Researcher: Which surface of the target does this nanobody cover?

Modeller: The exposed edge of a beta strand and the helices beside it, on a DUF4258 domain-containing protein from Thermofilum adornatum. All the structures and binding effects here come from computation rather than measurement.

Researcher: The target sequence is: MIKKKLVFTKHAREAIVKRELDAESILNAILAPDELFWDRRSGCMVAIKKDDLALIVVYEVTNEKFRVVTAFKSSKLVKLIRSKLSKGFWVKIQ

The starting nanobody is: QVQLQESGGGLVQPGGSLRLSCAASGTDLAKSEAGWYRQAPGKERELVASIFSDGILGYAESVEGRFTISRDNVKNTLYLQMNSLKPEDTAMYYCRDYYSNSWGQGTQVTVSS

Predicted starting complex, target first:
Amino acid sequence: MIKKKLVFTKHAREAIVKRELDAESILNAILAPDELFWDRRSGCMVAIKKDDLALIVVYEVTNEKFRVVTAFKSSKLVKLIRSKLSKGFWVKIQ
Amino acid sequence: QVQLQESGGGLVQPGGSLRLSCAASGTDLAKSEAGWYRQAPGKERELVASIFSDGILGYAESVEGRFTISRDNVKNTLYLQMNSLKPEDTAMYYCRDYYSNSWGQGTQVTVSS
Repeated sequence: MIKKKLVFTKHAREAIVKRELDAESILNAILAPDELFWDRRSGCMVAIKKDDLALIVVYEVTNEKFRVVTAFKSSKLVKLIRSKLSKGFWVKIQ
Repeated sequence: QVQLQESGGGLVQPGGSLRLSCAASGTDLAKSEAGWYRQAPGKERELVASIFSDGILGYAESVEGRFTISRDNVKNTLYLQMNSLKPEDTAMYYCRDYYSNSWGQGTQVTVSS
């Protein structure tokens, strides 16, 4: 039985519409990410699902819910990750 | 042909309740995500609630705890139970089926004293 629900902030809802994202793809990225990071500055999780364009989902987790803060696609995933790691913003999690 | 028919909108006082229905034909709402969106005058259309193919539910933070999405797979119908309605919930509400990329025509919800 699934114990958490998905909650979208106002910013995340706007991003979904503006960037033509699929909410089911966002859930799949959270549940089965290819890579997972923790953002030291915000305390958010960053889930990445790799495809032709990487889907990046920024979210918070509590005992009861995943709170999606924003989501976007990137064609420059390697550069993005290197930048965030070199600045000490992201910490890799399995 | 795919057809999504919303119903259940109307005028209601703050604190009231409404139940929206979306009857689907020509598509199976259970094949992928199905959801409710809304658009208020002068604002962009926004996601309100989704039900995913595996039954996980998603909600806009502003409606979480007040609205409940559900789907009857036998009747191929999507529902939105809206409780504790507020003036800011006033909008045209649209049903969407992601599998067919189809939208309904919308049903108006107006929350006003």

Numbering runs sequentially along each chain, with no antibody scheme. How do the two meet?

Modeller: The binder's CDR2 pairs its backbone with the target's strand at Leu6 and Phe8, and rests side chains against the helix carrying Glu24 and Leu27. Framework glutamates meet target lysines and arginines. Every mutation is in the binder, and each mutant is compared with the parent sequence, the best design so far.

Researcher: Up, down or flat: what does Gly58 to Val do to binding?

Modeller: Down, in the prediction. Gly58 lies in CDR2 between the two strand-pairing residues, just grazing the target's Leu6 and Phe8. With valine, no reliable binding arrangement emerges, perhaps because a side chain has no room there.

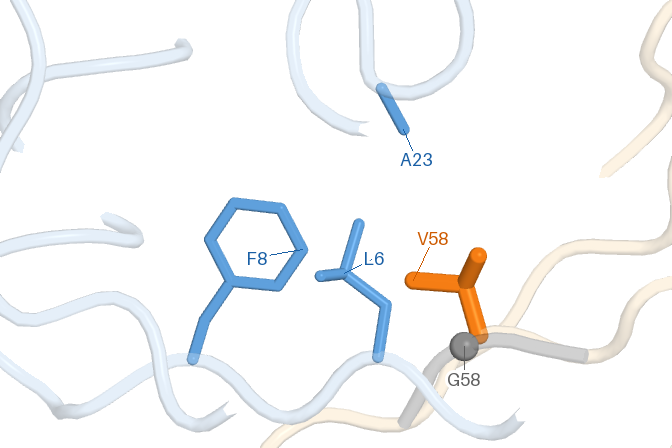
Gly58 to Val near target Leu6, Phe8 and Ala23, with the old side chain gray, the new one orange and target residues blue. Dashes in these pictures mark polar contacts in a single prediction; only those that persist from model to model count as bonds in the text.

Researcher: After Gly58 to Ser, how well does it bind?

Modeller: Probably less well than before. Serine is small and polar, yet it too leaves the modelled complex uncertain. The position may need glycine's minimal size or its backbone freedom.

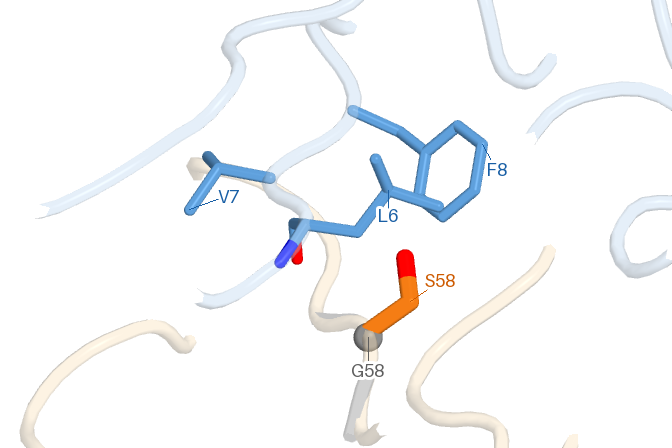
Gly58 to Ser, overlaid on the parent's pose, with target Leu6, Val7 and Phe8.

Researcher: Is the mutant with Glu33 to Tyr and Leu57 to Tyr a stronger binder?

Modeller: No, it's predicted to be weaker. Glu33 in CDR1 hydrogen-bonds with the target's Glu24, though it sits near the like charge of Asp22. Leu57 makes a backbone bond to target Leu6. The mutant has no dependable placement, and neither tyrosine can be singled out.

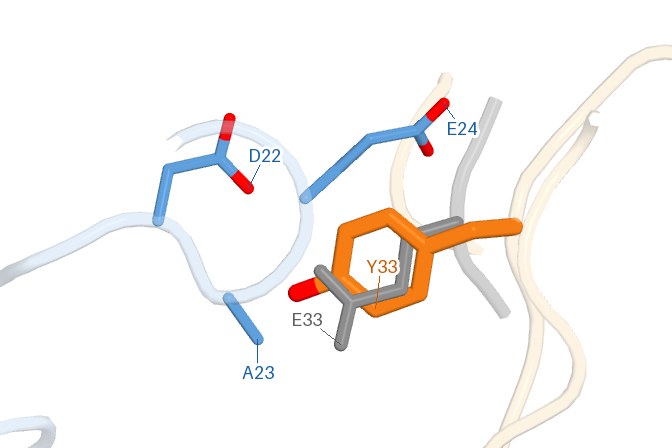
Glu33 to Tyr with target Asp22, Ala23 and Glu24.

Researcher: Would dropping Phe52 to Ala from the panel mean missing a better binder?

Modeller: No, drop it; predicted binding declines. This CDR2 ring nestles against the target's Leu6, Ala23, Glu24 and Leu27, spanning strand and helix. Alanine gives no clear docking, probably because a methyl group leaves that largely hydrophobic space unfilled.

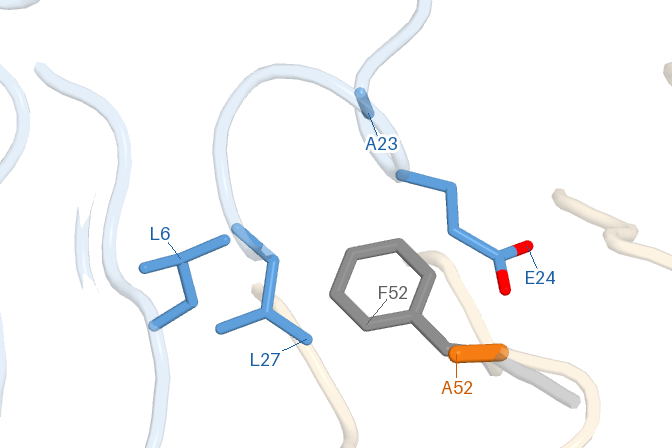
Phe52 to Ala, overlaid on the parent's pose, with target Leu6, Ala23, Glu24 and Leu27.

Researcher: Up, down or flat for Ser32 to Val with Leu57 to Met?

Modeller: The prediction is down. Ser32 in CDR1 only brushes target Glu24, and Leu57 binds through its backbone, which methionine could also do. Those contacts don't explain why the complex becomes uncertain.

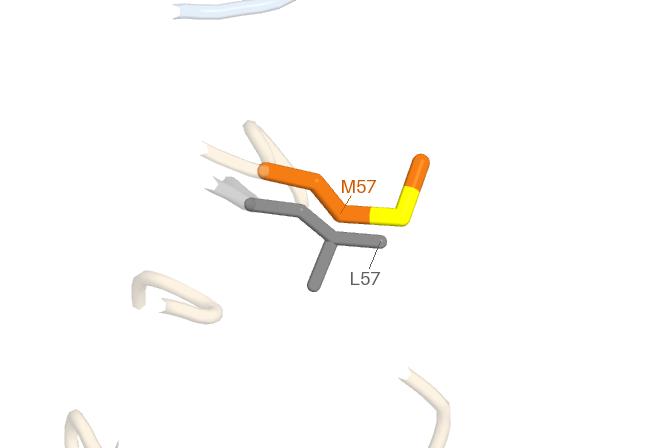
Leu57 to Met, with no target residue close enough to draw.

Researcher: How well does it bind after Asp54 to Gly?

Modeller: Probably far better than before, so this becomes the parent sequence. Asp54 in CDR2 hardly touches target Leu27, whereas glycine makes a backbone hydrogen bond to target Lys3. The binder's Phe52 also reaches Phe8, while its Glu33 loses a backbone bond to Glu24. Removing a negative charge near a hydrophobic, partly acidic helix may be what helps.

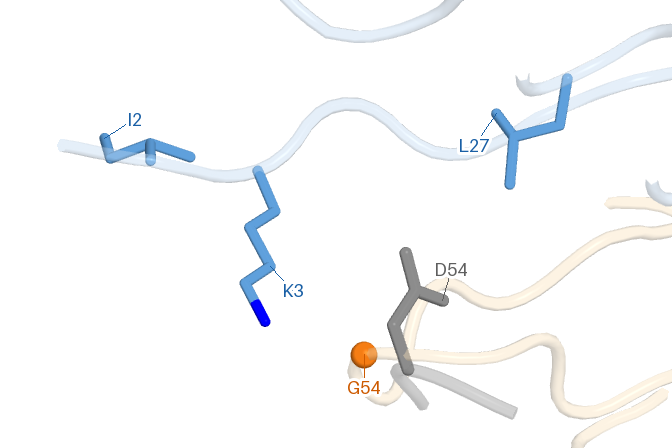
Asp54 to Gly with target Ile2, Lys3 and Leu27.

Researcher: Does Leu57 to Arg make a stronger binder?

Modeller: No, a much weaker one is predicted, with no settled position on the target. Leucine's contact is its backbone bond to target Leu6, so the cause is unclear. Arginine might be repelled by the lysines along that stretch of the target.

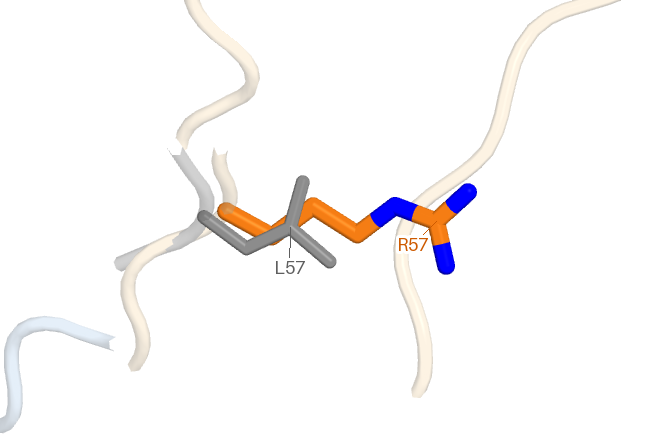
Leu57 to Arg, overlaid on the parent's pose, with no target residue close enough to draw.

Researcher: I'm tempted to drop Ser53 to Arg with Gly58 to Ile. Would I miss a better binder?

Modeller: No, binding is expected to decline. Ser53 in CDR2 hydrogen-bonds to target Glu24, and Gly58 skims Leu6. The mutant docks differently, with Arg53 grazing the target's Trp38 and Gly43, and Ile58 making no lasting contact. Either mutation could displace it.

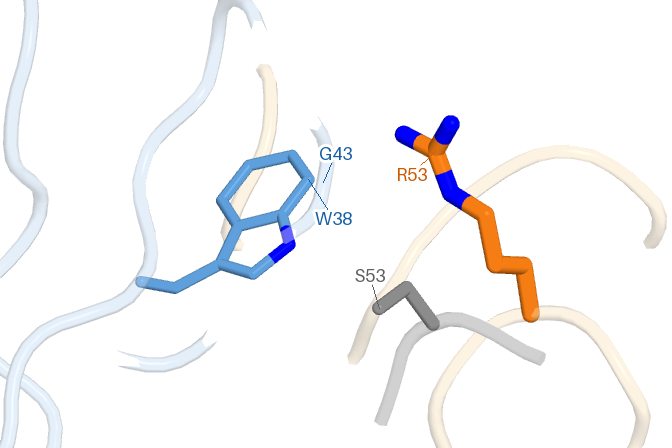
Ser53 to Arg with target Trp38 and Gly43, the parent overlaid on the mutant's pose.

Researcher: Ser53 to Pro with Gly54 to Val: up, down or flat?

Modeller: Sharply down, as modelled, and with no trustworthy pose. The parent's residues hydrogen-bond to target Glu24 and Lys3, respectively. Proline lacks serine's hydroxyl and valine restricts the backbone, so either might disturb this loop.

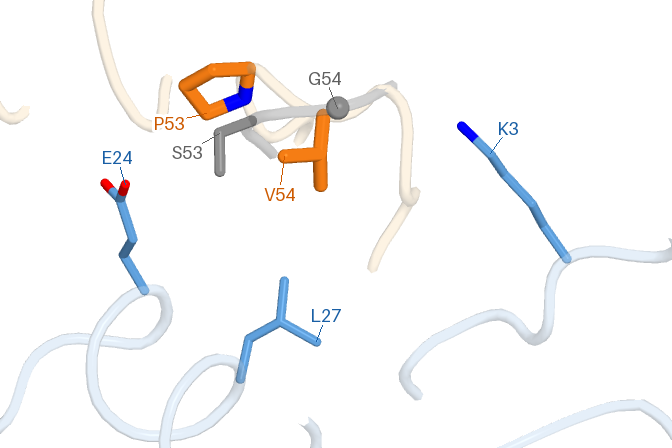
Ser53 to Pro and Gly54 to Val with target Lys3, Glu24 and Leu27.

Researcher: And how well does it bind after Tyr98 to Lys?

Modeller: Probably far better, and the mutation joins the parent sequence. Tyr98 in CDR3 makes only glancing contact with target Asp22. Lysine forms salt bridges with both Asp22 and Glu24, and the binder's Glu33 now rests against Glu24. A positive charge plausibly suits this cluster of acids.

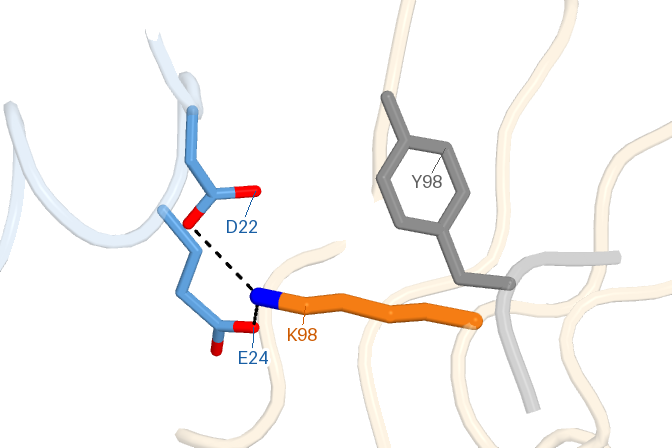
Tyr98 to Lys with target Asp22 and Glu24.

Researcher: Is the Ser32 to His mutant stronger?

Modeller: No, it's predicted to bind about as well, so serine stays. Serine's faint contact with target Glu24 disappears and histidine makes no steady one, suggesting a peripheral position.

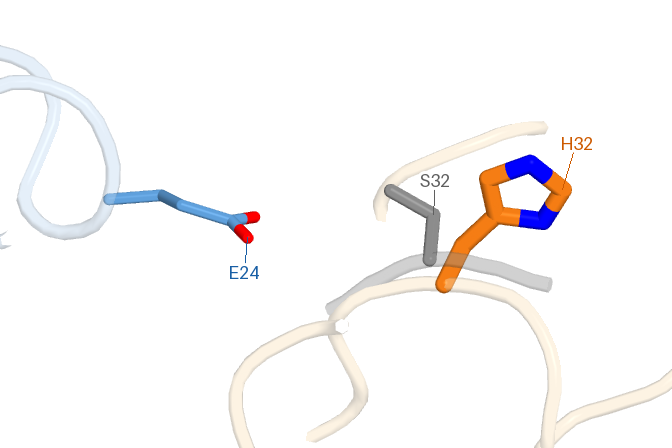
Ser32 to His with target Glu24.

Researcher: If I drop Gly58 to Arg, do I miss a better binder?

Modeller: No, predicted binding falls steeply. Glycine lies lightly against target Leu6, and with arginine the docking is unresolved. A long, charged side chain probably cannot fit beside the paired strands.

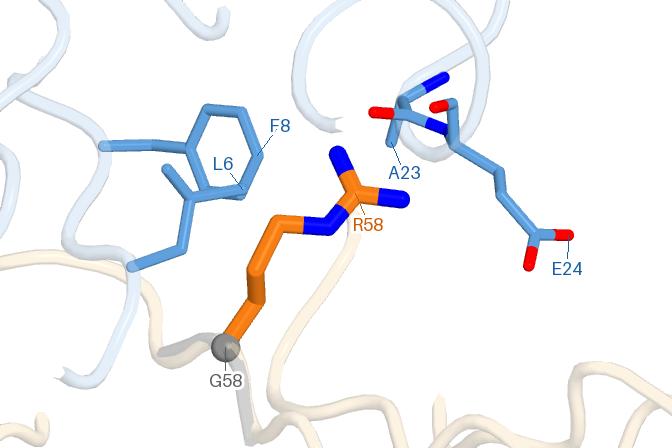
Gly58 to Arg, overlaid on the parent's pose, with target Leu6, Phe8, Ala23 and Glu24.

Researcher: Up, down or flat for Gly58 to Phe?

Modeller: Far down, by prediction, again without a credible pose. An aromatic ring would suit target Leu6 and Phe8 chemically, so the obstacle seems to be space.

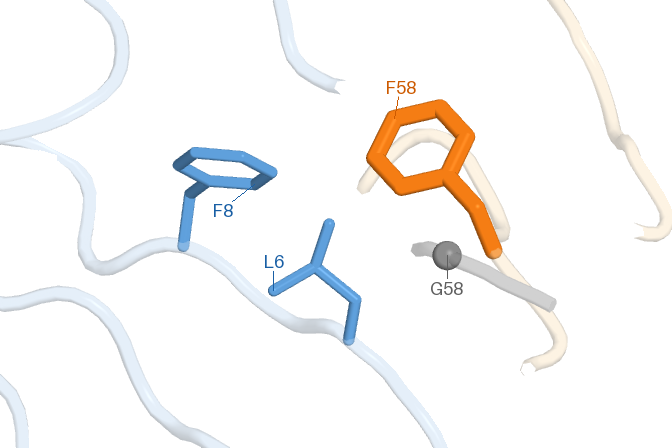
Gly58 to Phe with target Leu6 and Phe8.

Researcher: After Ile56 to Gly, how well does it bind?

Modeller: Probably less well. Ile56 in CDR2 covers the target's helical Leu27 and Leu31, and glycine keeps neither contact. The binder's Glu33 shifts toward target Ala23, while its Phe52 loses Phe8 and its Glu44 loses Val17. Uncovering the leucines likely costs hydrophobic packing.

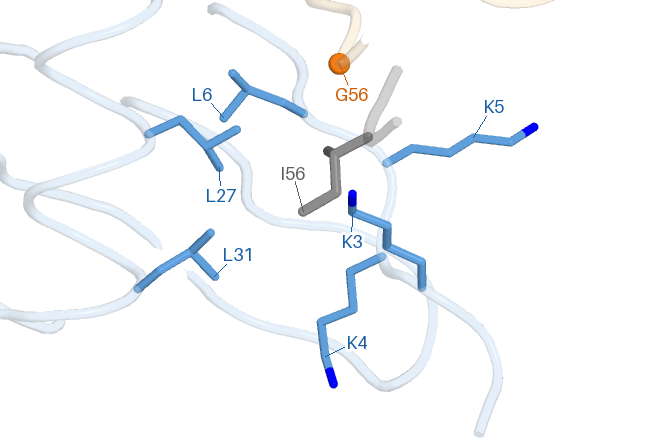
Ile56 to Gly with target residues including Leu6, Leu27 and Leu31.

Researcher: Does Phe52 to Tyr give a stronger binder?

Modeller: No, it's expected to bind about as well, and phenylalanine stays. Tyrosine touches the same target residues, so the ring seems to be what matters. Elsewhere, the binder's Tyr59 gains contact with target Lys5, but some contacts go, including the bridge from Lys98 to target Glu24.

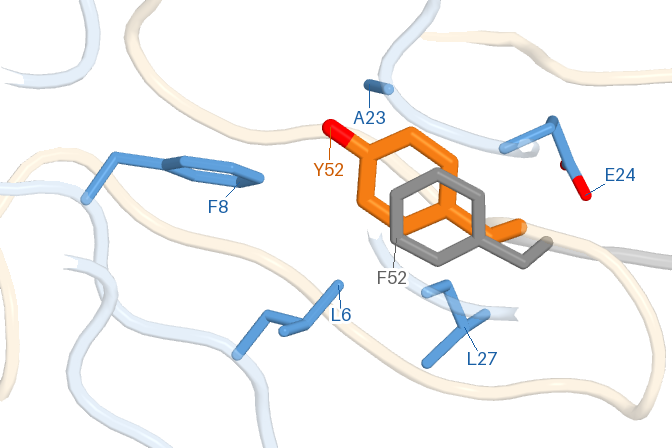
Phe52 to Tyr with target Leu6, Phe8, Ala23, Glu24 and Leu27.

Researcher: Would leaving out Tyr59 to Glu mean missing a better binder?

Modeller: No, predicted binding is about the same, so tyrosine stays. Both residues make the CDR2 backbone bonds to target Leu6 and Phe8. Glutamate adds a salt bridge to Lys5 without evident benefit, perhaps because the binder's Glu64 already pairs with that lysine.

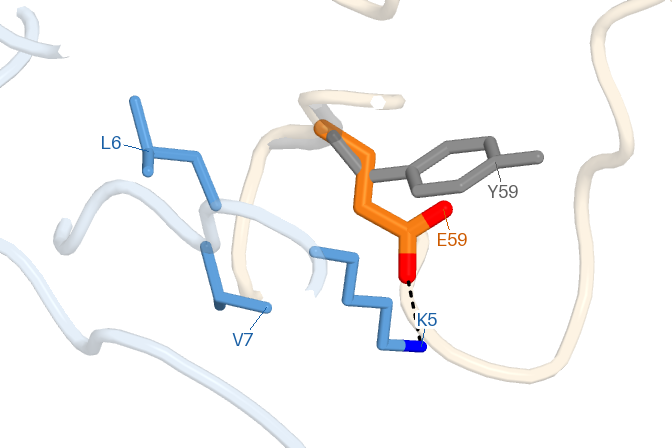
Tyr59 to Glu with target Lys5, Leu6 and Val7.

Researcher: Up, down or flat for Ile56 to Leu with Gly58 to Arg?

Modeller: Steeply down in the prediction, with no convincing complex. Ile56 covers target Leu27 and Leu31, and Gly58 grazes Leu6. Arginine at 58 does similar predicted damage alone, so this says little about leucine at 56.

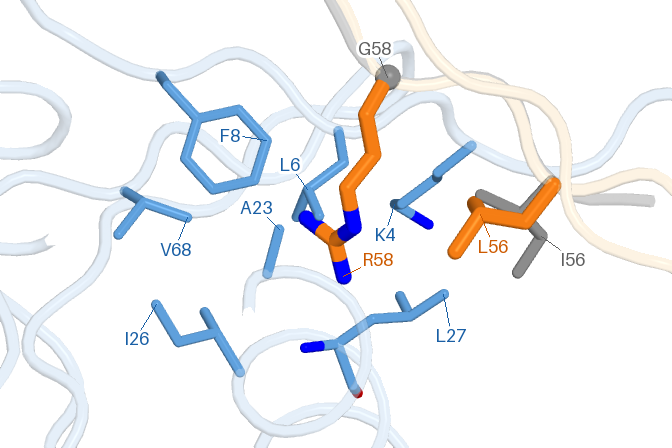
Ile56 to Leu and Gly58 to Arg, overlaid on the parent's pose, with target residues including Leu6, Phe8 and Leu27.

Researcher: How well does it bind after Ser53 to Arg with Tyr59 to Ile?

Modeller: Probably far less well. Arginine trades serine's hydrogen bonds to target Glu24 for a salt bridge, and Ile59 keeps the strand pairing. However, the binder's Phe52 loses target Phe8, its Glu44 loses Val17, and its Glu33 moves toward Asp22 and Ala23. The fit seems disturbed, though either mutation could be responsible.

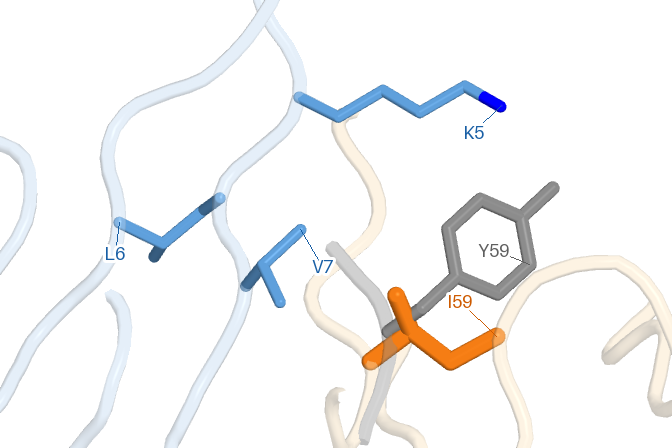
Tyr59 to Ile with target Lys5, Leu6 and Val7.

Researcher: Is the mutant with Ala34 to Ser and Gly54 to Asn stronger?

Modeller: Yes, it's predicted to be stronger, and both mutations are kept. Position 34 in CDR1 has no steady target contact before or after. Asn54 gives up glycine's bond to target Lys3 and lightly touches Glu24, Leu27 and Leu31. The contacts don't explain the gain, and neither mutation can take the credit alone.

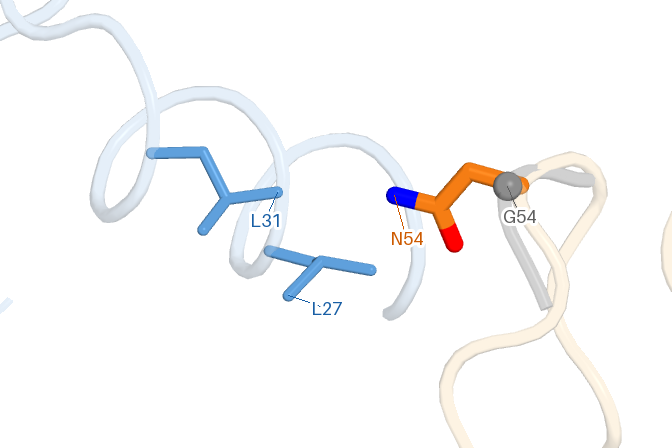
Gly54 to Asn with target Leu27 and Leu31.

Researcher: Which design is best overall?

Modeller: That one, with Ser34, Asn54 and Lys98. It has a confidently modelled interface and is predicted to bind far better than the start. Its sequence is: QVQLQESGGGLVQPGGSLRLSCAASGTDLAKSESGWYRQAPGKERELVASIFSNGILGYAESVEGRFTISRDNVKNTLYLQMNSLKPEDTAMYYCRDKYSNSWGQGTQVTVSS

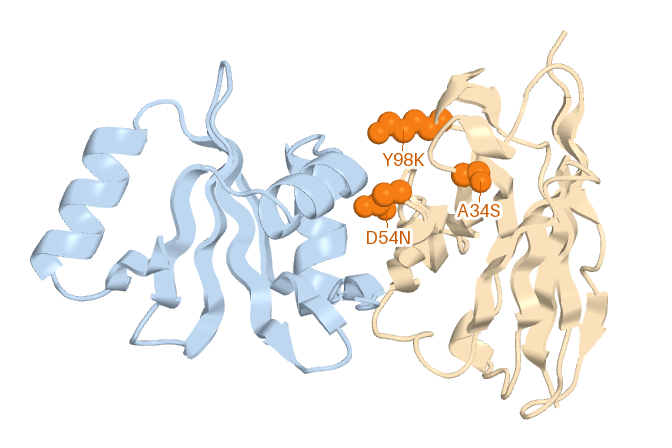
The final complex, with the target pale blue, the binder pale orange and side chains that differ from the start as orange spheres.

Researcher: So what does this target want from a binder?

Modeller: The predictions favor backbone pairing from binder positions 57, 59 and 61 to target Leu6 and Phe8, with leucine kept at 57 and glycine at 58. They favor an aromatic ring at 52 between strand and helix, and hydrophobic Ile56 over target Leu27 and Leu31. The target's acidic Asp22 and Glu24 suit lysine at 98, with Ser53 bonding to Glu24 and uncharged glycine or asparagine at 54. Framework Glu46, Glu61 and Glu64 meet the target's Arg13, Arg67, Lys5 and Lys65, although none is varied here.

Avoid side chains at 58, stripping down 52 or 56, aspartate at 54 and arginine at 57. A new salt bridge alone is no assurance of better predicted binding.